Fitting a two-helix minibinder to a gene transfer agent family protein

The chemical problem at this site is how to cover exposed nonpolar side chains on the target's helices while also accommodating acidic neighbors and a glycine-rich loop that offers mostly backbone. The target is a gene transfer agent family protein from Emcibacter, possibly a single domain of it, and the binder is a 74-residue miniprotein. All structures and binding outcomes here come from computation, not experiment.

Target sequence: MRGREVRLTLDGRERLCVPSFRAIIEIEERLGGLVGLASRAADGDIGLREVSVILWATMDERPVFEDLGQMVLSAGLVNVMAAVRDLLAICLTGGGEPVLPGKS

Starting binder: SGEVEGYSIEELEMYIDFSRRLIRDLEREIARLARSGSERARRKIRIFTEALRDLRRNRRRHRRALREKEREAA

The two are predicted to dock like this:
């Protein structure tokens, strides 16, 4: 998968996000279609809820969802937006190549 | 490549179905953006066109892998 990991700092720690197929399903179930979401993200037209869902669904170590929302607020939406757009771009390619969930 | 041989038939079918839907959504969004003349819309069209190309290639790979897997199971 091309560049399938995204790293960002939240609450003073580096966090690892991996957009697995399961994560992609969870994102769509909560937020609707990926293409519309990515289009709005490119405009900066997504808010705390969308950002939090995308990060939470892809994180390798998931905090309680409400706690993640607070961490995003503390970091500032502007400061996490690049990572979120990167994650959505990975999701849009379907992963480039099929990769086993949770492996390599 | 080798990663494709590691997926089950069911997993490949799920990826192919997802890809089919995502391709349709990309085509629709590109058409919507094309009605706008803004520079922002043109940038998004370029990004989504590239994603569409990659996704179509990926779907073809998944379909080939599925056919191979089905032959092995037959």
């Amino acid at each position: 998968m091309r560049g399938r990991e995204v790293r960002l700092t939240l609450d003073g720690r580096e966090r690892l996000c991996v957009p697995s197929f399961r994560a992609i399903i969870e994102i769509e179930e909560r937020l609707g279609g990926l293409v519309g979401l990515a289009s709005r993200a490119a405009d900066g037209d997504i808010g705390l809820r969308e950002v939090s869902v995308i990060l939470w669904a892809t994180m390798d170590e998931r905090p309680v969802f409400e706690d993640l929302g607070q961490m995003v607020l503390s970091a500032g939406l502007v400061n996490v937006m690049a990572a979120v757009r990167d994650l959505l771009a990975i999701c849009l390619t379907g992963g480039g190549e099929p990769v086993l969930p949770g492996k390599s | 490549s080798g990663e494709v041989e590691g997926y089950s038939i069911e997993e490949l079918e799920m990826y192919i179905d997802f890809s089919r839907r995502l391709i349709r959504d990309l085509e629709r969004e590109i058409a919507r953006l094309a009605r706008s003349g803004s520079e922002r819309a043109r940038r998004k069209i370029r990004i989504f066109t590239e994603a569409l190309r990659d996704l179509r290639r990926n779907r073809r790979r998944h379909r080939r892998a599925l056919r191979e897997k089905e032959r092995e199971a037959a």

Each mutant is compared with the parent sequence, meaning the best design up to that point.

F18W, in the binder's first helix, ranks higher than the starting design. Phe18 lies against the target's Phe21 and Ile24. Trp18 keeps both, extends to Ile25, Glu28 and Gly94, and hydrogen bonds to Glu28, while the binder's Phe48 gains contact with target Val35. Indole probably suits this spot because it combines a broad nonpolar face with an NH that can serve the neighboring carboxylate. F18W joins the parent sequence.

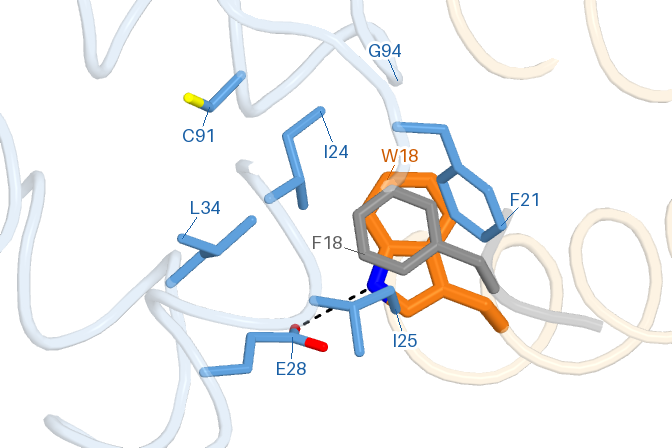
F18W near target Phe21, Ile24, Ile25 and Glu28, with the old side chain in gray, the new one in orange and target residues in blue. Dashes in these pictures mark polar contacts in a single prediction; the discussion ignores those that don't recur across predictions.

L22F, one turn along that helix, is a much poorer predicted binder. Leu22 rests on target Leu34 and Leu92. Phe22 touches both and adds Val35, but the binder's Tyr15 loses target Gly94. The contacts alone do not explain so large a drop, though a rigid ring may fit badly in space that suits a branched aliphatic chain. Leu22 stays.

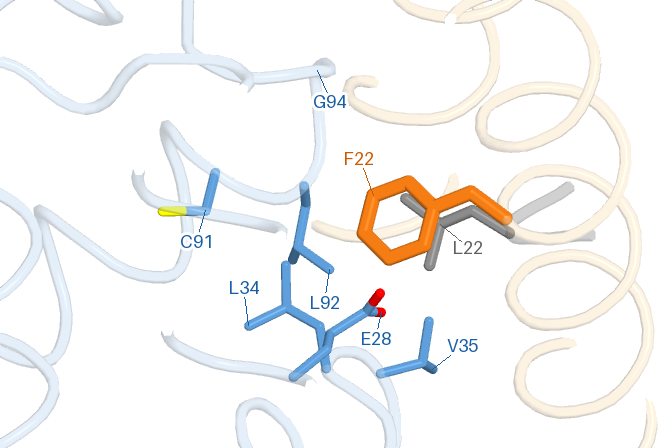
L22F among target Leu34, Val35 and Leu92.

Y15F, also in the first helix, is expected to enhance affinity. Tyr15 contacts target Phe21 and Gly94 and hydrogen bonds to the Thr93 backbone. Phe15 keeps the ring contacts and gives up that bond. Elsewhere, binder Glu11 gains a salt bridge to target Arg22, and binder Glu29 loses its hydrogen bond to Ser39. Perhaps the hydroxyl's bond does not repay the cost of removing it from water. Y15F is carried forward.

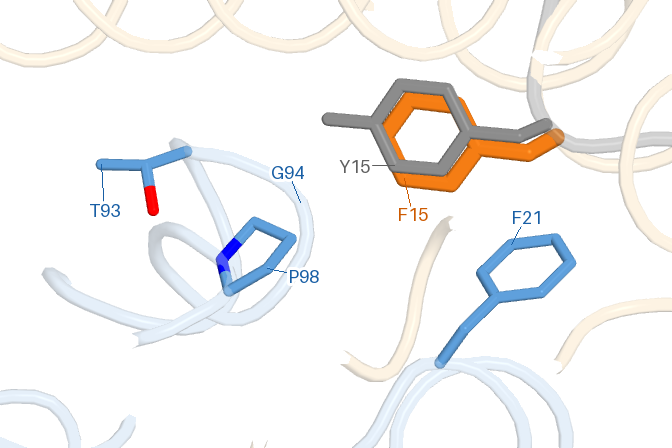
Y15F beside target Phe21, Thr93 and Gly94.

The mutant combining G2R, E3K, F15V and A51G ranks far lower. In the binder's N-terminal loop, Arg2 finds no lasting partner, and Lys3 only grazes target Val99 where Glu3 had a salt bridge to Arg4. Val15 retains target Phe21 but no longer reaches Gly94. In the second helix, Gly51 weakens the contact that alanine made with target Leu92. Lost nonpolar surface and the poor helix propensity of glycine are plausible causes, but the four substitutions cannot be separated, and none is kept.

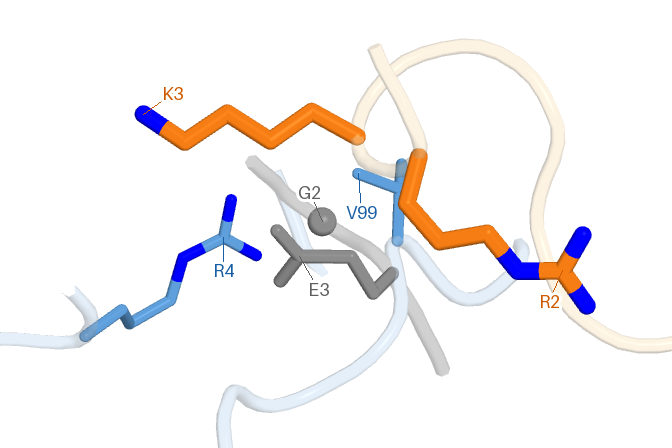
E3K and G2R with target Arg4 and Val99, the old binder superimposed on the new pose.

Together, F15L, R21F, L55F and R61A are expected to reduce affinity sharply. Leu15 only brushes the target, losing the firm hold of the ring on Phe21 and Gly94. Removing the binder's Arg21 and Arg61 removes salt bridges to target Glu28 and Glu97. In the second helix, Phe55 trades leucine's contact with target Thr93 for Leu92, Gly95 and Gly96. The binder also settles in a different position, and Trp18 loses target Gly94, so the damage could have several sources. The parent sequence stands.

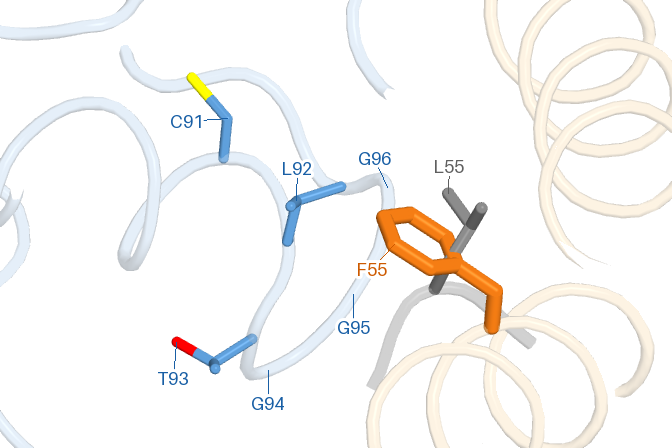
L55F near target Leu92, Thr93, Gly95 and Gly96.

I47F, in the second helix, leaves the ranking about where it was. Ile47 makes no persistent contact, whereas Phe47 reaches target Ala89 and Leu92. The salt bridge from binder Glu11 to target Arg22 disappears. Covering more nonpolar surface looks attractive, but here it brings no clear net benefit, and this mutant is not adopted.

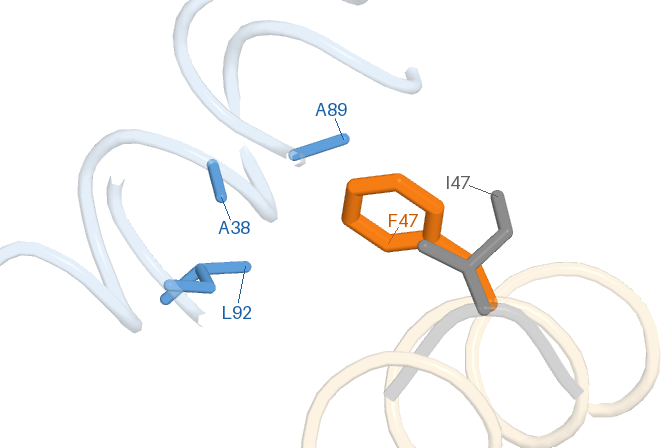
I47F facing target Ala38, Ala89 and Leu92.

With R21W, in the first helix, predicted affinity is essentially unchanged. The salt bridge to target Glu28 goes, Trp21 finds no replacement partner, and binder Lys44 loses its bond to the target's Ser39 backbone. The Arg21 ion pair therefore seems dispensable, perhaps because water competes well for both charges. Arg21 remains.

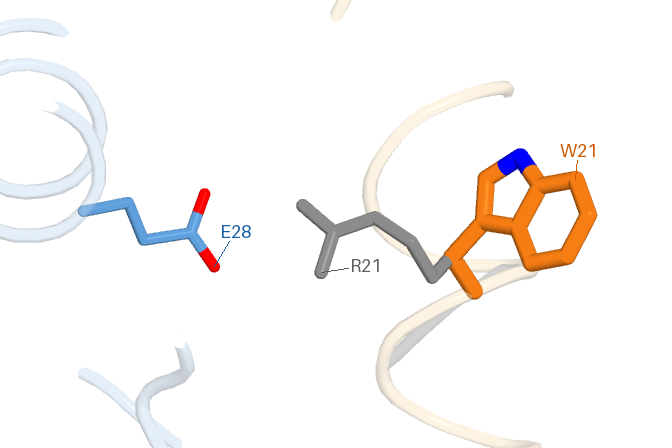
R21W near target Glu28.

Combining Y7W, E10A, I47F and A51R gives a better predicted binder. In the N-terminal loop, Tyr7 has no regular contact in the current parent sequence, while Trp7 reaches target Phe21. Position 10, in the first helix, stays off the target with either side chain. Phe47 again meets target Ala89 and Leu92, and Arg51 adds Ala89 to the Leu92 contact of alanine, presumably using the hydrocarbon part of its chain. These gains come despite losing the Glu11 salt bridge and the contact of binder Lys44 with target Ala42. Wider coverage of the nonpolar patches is a reasonable explanation. I47F alone was neutral, and no single substitution can take the credit. All four enter the parent sequence.

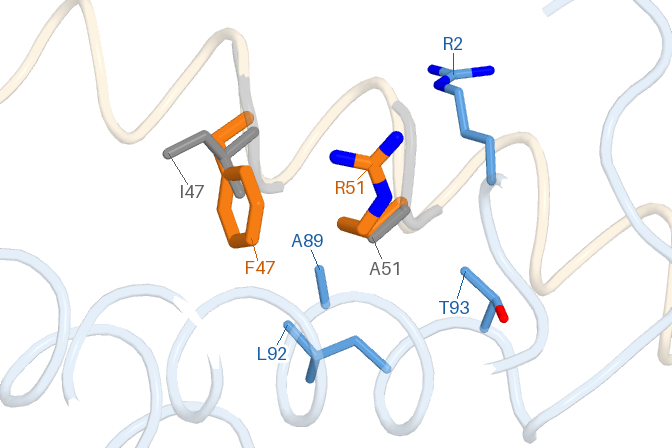
A51R and I47F beside target Ala89, Leu92 and Thr93.

R51Q ranks level with this new parent sequence. Gln51 touches target Ala89 and Leu92 just as arginine does, which suggests that the positive charge matters little for this contact. Arg51 is retained.

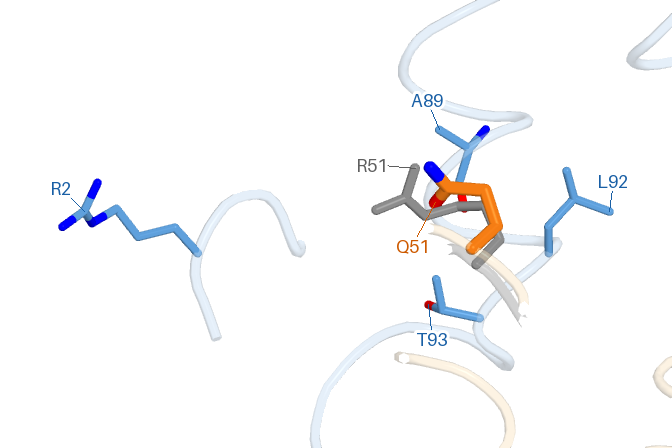
R51Q next to target Ala89 and Leu92.

The combination of R21K, D25S, L55M and R61I ranks lower. Lys21 keeps the charge but not the salt bridge to target Glu28, and Ile61 drops arginine's contact with Glu97. Ser25, in the first helix, still touches target Val35, while Met55 keeps Thr93 and adds Gly94. Since R21W lost the same salt bridge harmlessly, that loss alone is an unlikely explanation. The responsible substitution is unresolved, and the set is discarded.

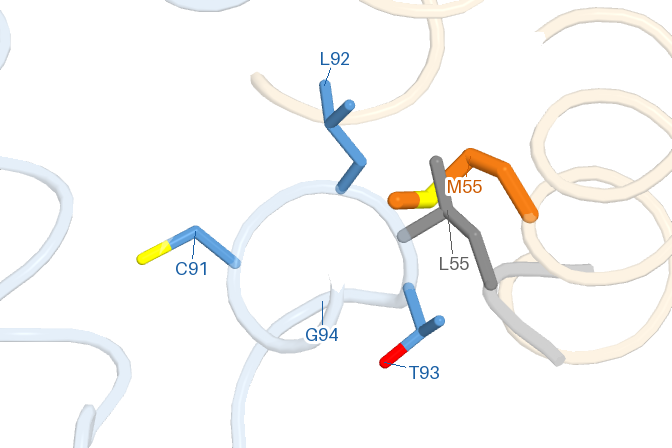
L55M beside target Leu92, Thr93 and Gly94.

I45V makes no appreciable difference to predicted binding. Neither side chain at this second-helix position engages the target, so trimming one carbon has little to disturb at the interface. Ile45 stays.

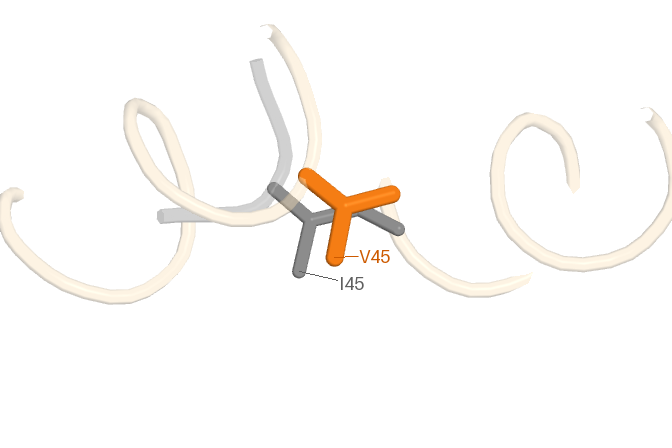
I45V, with no target residue near enough to be drawn.

E3I ranks about the same as the parent sequence. Glu3 by now has no stable partner, and Ile3 gains a nonpolar contact with target Pro98. A contact between two probably mobile chain ends may be worth little, and the substitution is not kept.

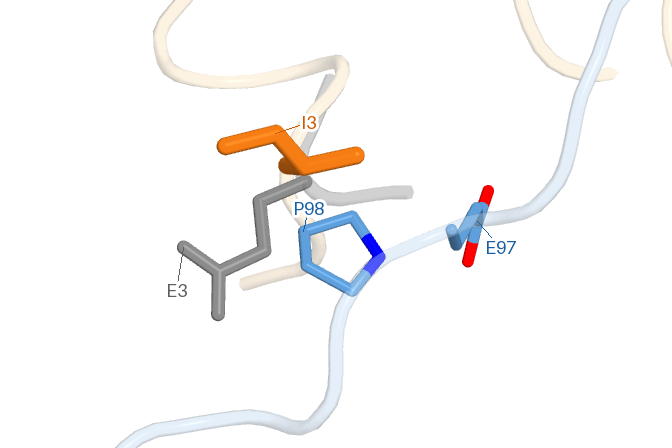
E3I near target Glu97 and Pro98.

For R57Q, in the second helix, expected affinity holds steady. Arg57 sat near the like-charged target Arg2 in the starting design, but it has no consistent contact in this parent sequence, and neither does Gln57. There seems to be no repulsion left to relieve, and arginine is retained.

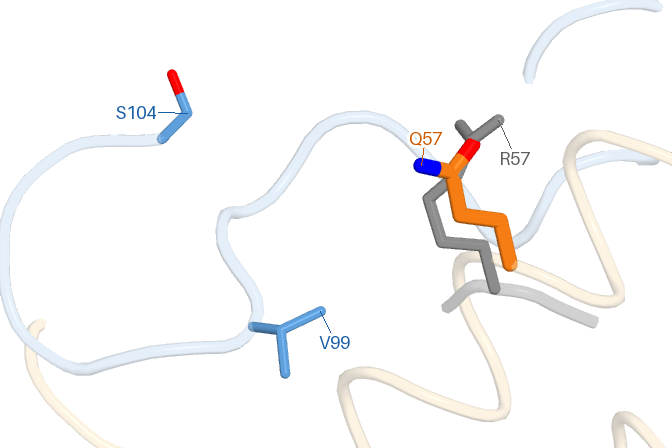
R57Q with target Val99 and Ser104.

R57L is likewise neither a better nor a poorer predicted binder. Leucine also fails to engage the target, so charged, polar and nonpolar side chains all appear acceptable here. The parent sequence is unchanged.

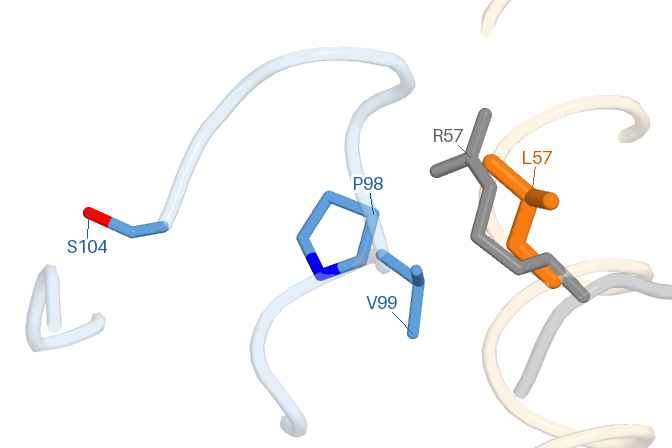
R57L with target Pro98, Val99 and Ser104.

The mutant carrying E11Q, F48I, R53L and L55Q is a far poorer predicted binder. Phe48, in the second helix, spans target Val35, Ala38, Ser39 and Leu92, whereas Ile48 merely skims Val35. Gln55 exchanges leucine's packing against Thr93 for hydrogen bonds to the backbone of target Leu92 and Thr93. Position 11 is marginal before and after, and position 53 makes no contact. The binder moves, with Trp18 losing target Ile25 and Leu22 losing Leu34. Removing the Phe48 ring is a natural suspect, although it is not tested alone. None of these is kept.

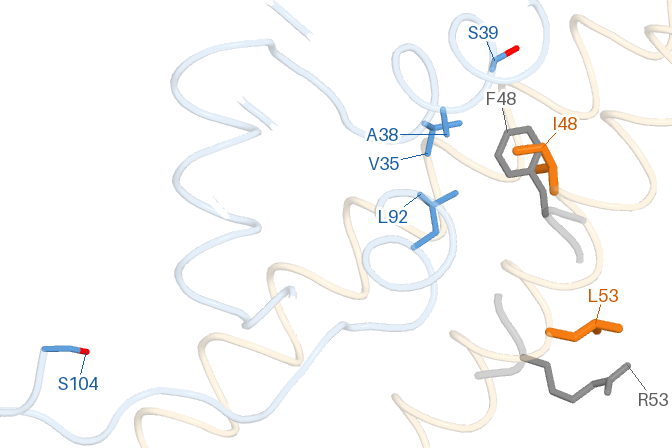
F48I and R53L, with target Val35, Ala38, Ser39, Leu92 and Ser104.

G2N has no clear effect on the ranking. Gly2 makes only glancing contact with target Glu97, and Asn2 holds on to nothing, consistent with a terminus that contributes little. Gly2 remains.

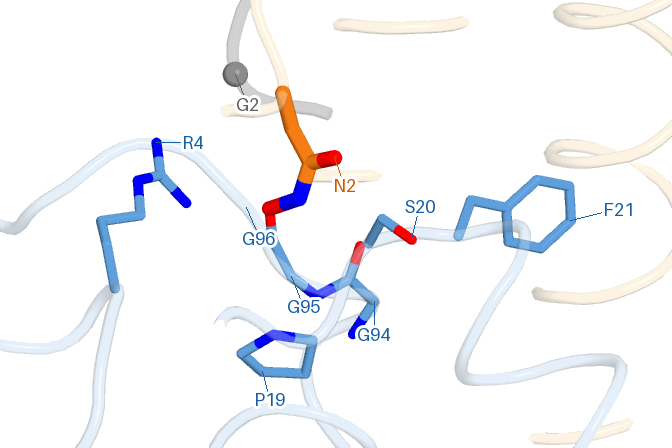
G2N near target Arg4, Phe21 and the Gly94 to Gly96 loop.

E3D is expected to bind much as the parent sequence does. It shortens an acidic side chain that has no lasting target contact at either length, and it is not adopted.

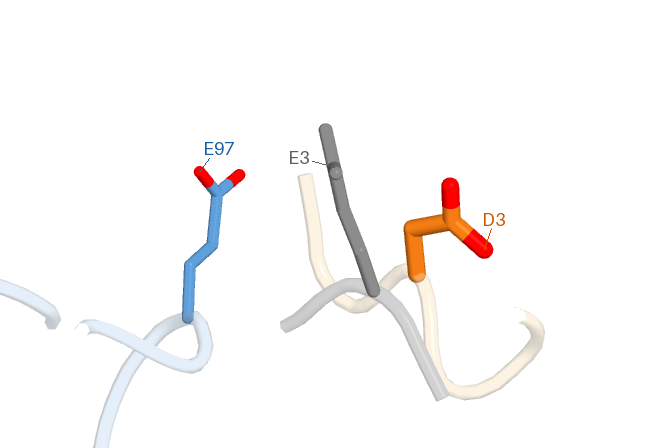
E3D near target Glu97.

Taken together, E29R, K44F, R51P and R61E are expected to reduce affinity. Arg29, in the first helix, preserves glutamate's contact with target Val35 and hydrogen bond to Ser39. In the second helix, Phe44 lies against Ser39 and Ala42 but cannot reproduce lysine's hydrogen bonds to Ser39 or salt bridge to Asp43. Pro51 keeps only target Leu92, and Glu61 loses Glu97, which shares its charge. The binder repositions, with Phe47 losing target Leu92 and Phe48 losing Val35. A proline distorting the helix and the loss of polar pairing could both contribute. The parent sequence is kept.

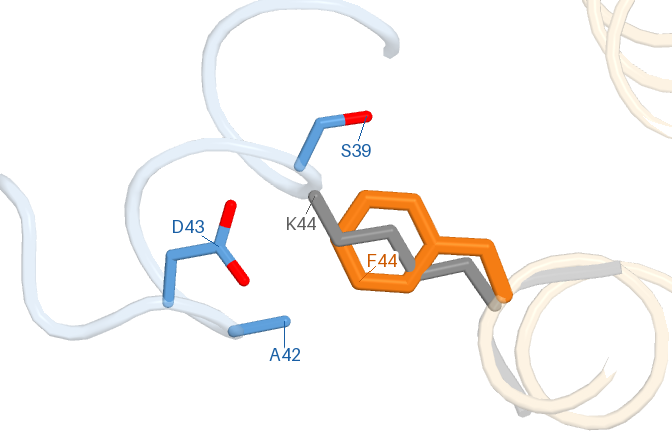
K44F beside target Ser39, Ala42 and Asp43.

R32Y, in the first helix, ranks alongside the parent sequence. Arg32 only just reaches target Ser39 and Tyr32 makes no sustained contact, so this position appears peripheral. The substitution is not taken up.

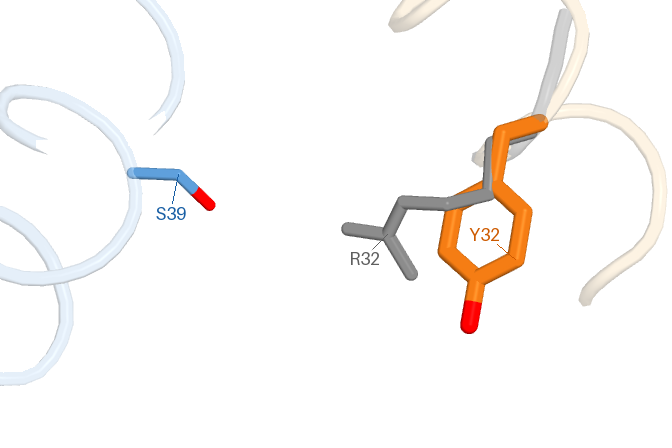
R32Y near target Ser39.

The best design overall carries Y7W, E10A, Y15F, F18W, I47F and A51R. It ranks far higher than the starting design, and its interface is predicted with confidence.

Final binder: SGEVEGWSIAELEMFIDWSRRLIRDLEREIARLARSGSERARRKIRFFTERLRDLRRNRRRHRRALREKEREAA

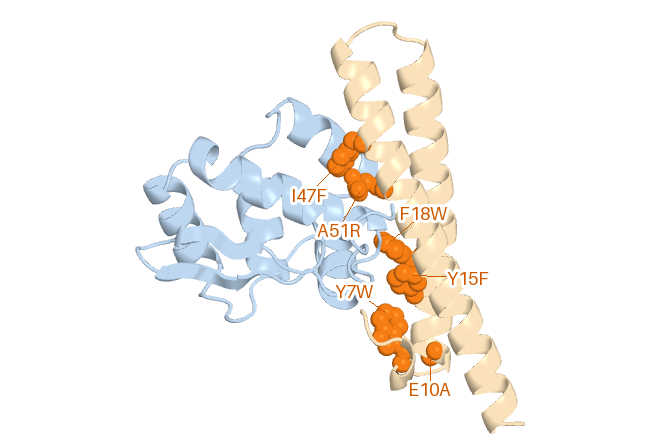
The final complex, with the target in pale blue, the binder in pale orange and side chains that differ from the start as orange spheres.

The predictions favor a binder that covers two neighboring nonpolar areas. Around target Phe21, Ile24 and Ile25, the clearest preferences are tryptophan at binder position 18, which also bonds to Glu28, and phenylalanine over tyrosine at 15, with Trp7 and Met14 alongside. Across target Leu34, Val35, Ala38, Ala89 and Leu92, the favored design uses leucine at 22 and 26, phenylalanine at 48 and 47, and a long side chain at 51, where arginine and glutamine do equally well.

At the edges, it keeps Lys44 against target Ser39 and Asp43, Leu55 on Thr93 and Arg61 near Glu97, though their individual worth is untested. Binder positions 2, 3, 21, 32, 45 and 57 tolerate the single substitutions tried. The predictions argue directly against phenylalanine at 22 and, less directly because the evidence comes from combined substitutions, against losing the rings at 15 or 48 or putting glycine or proline at 51.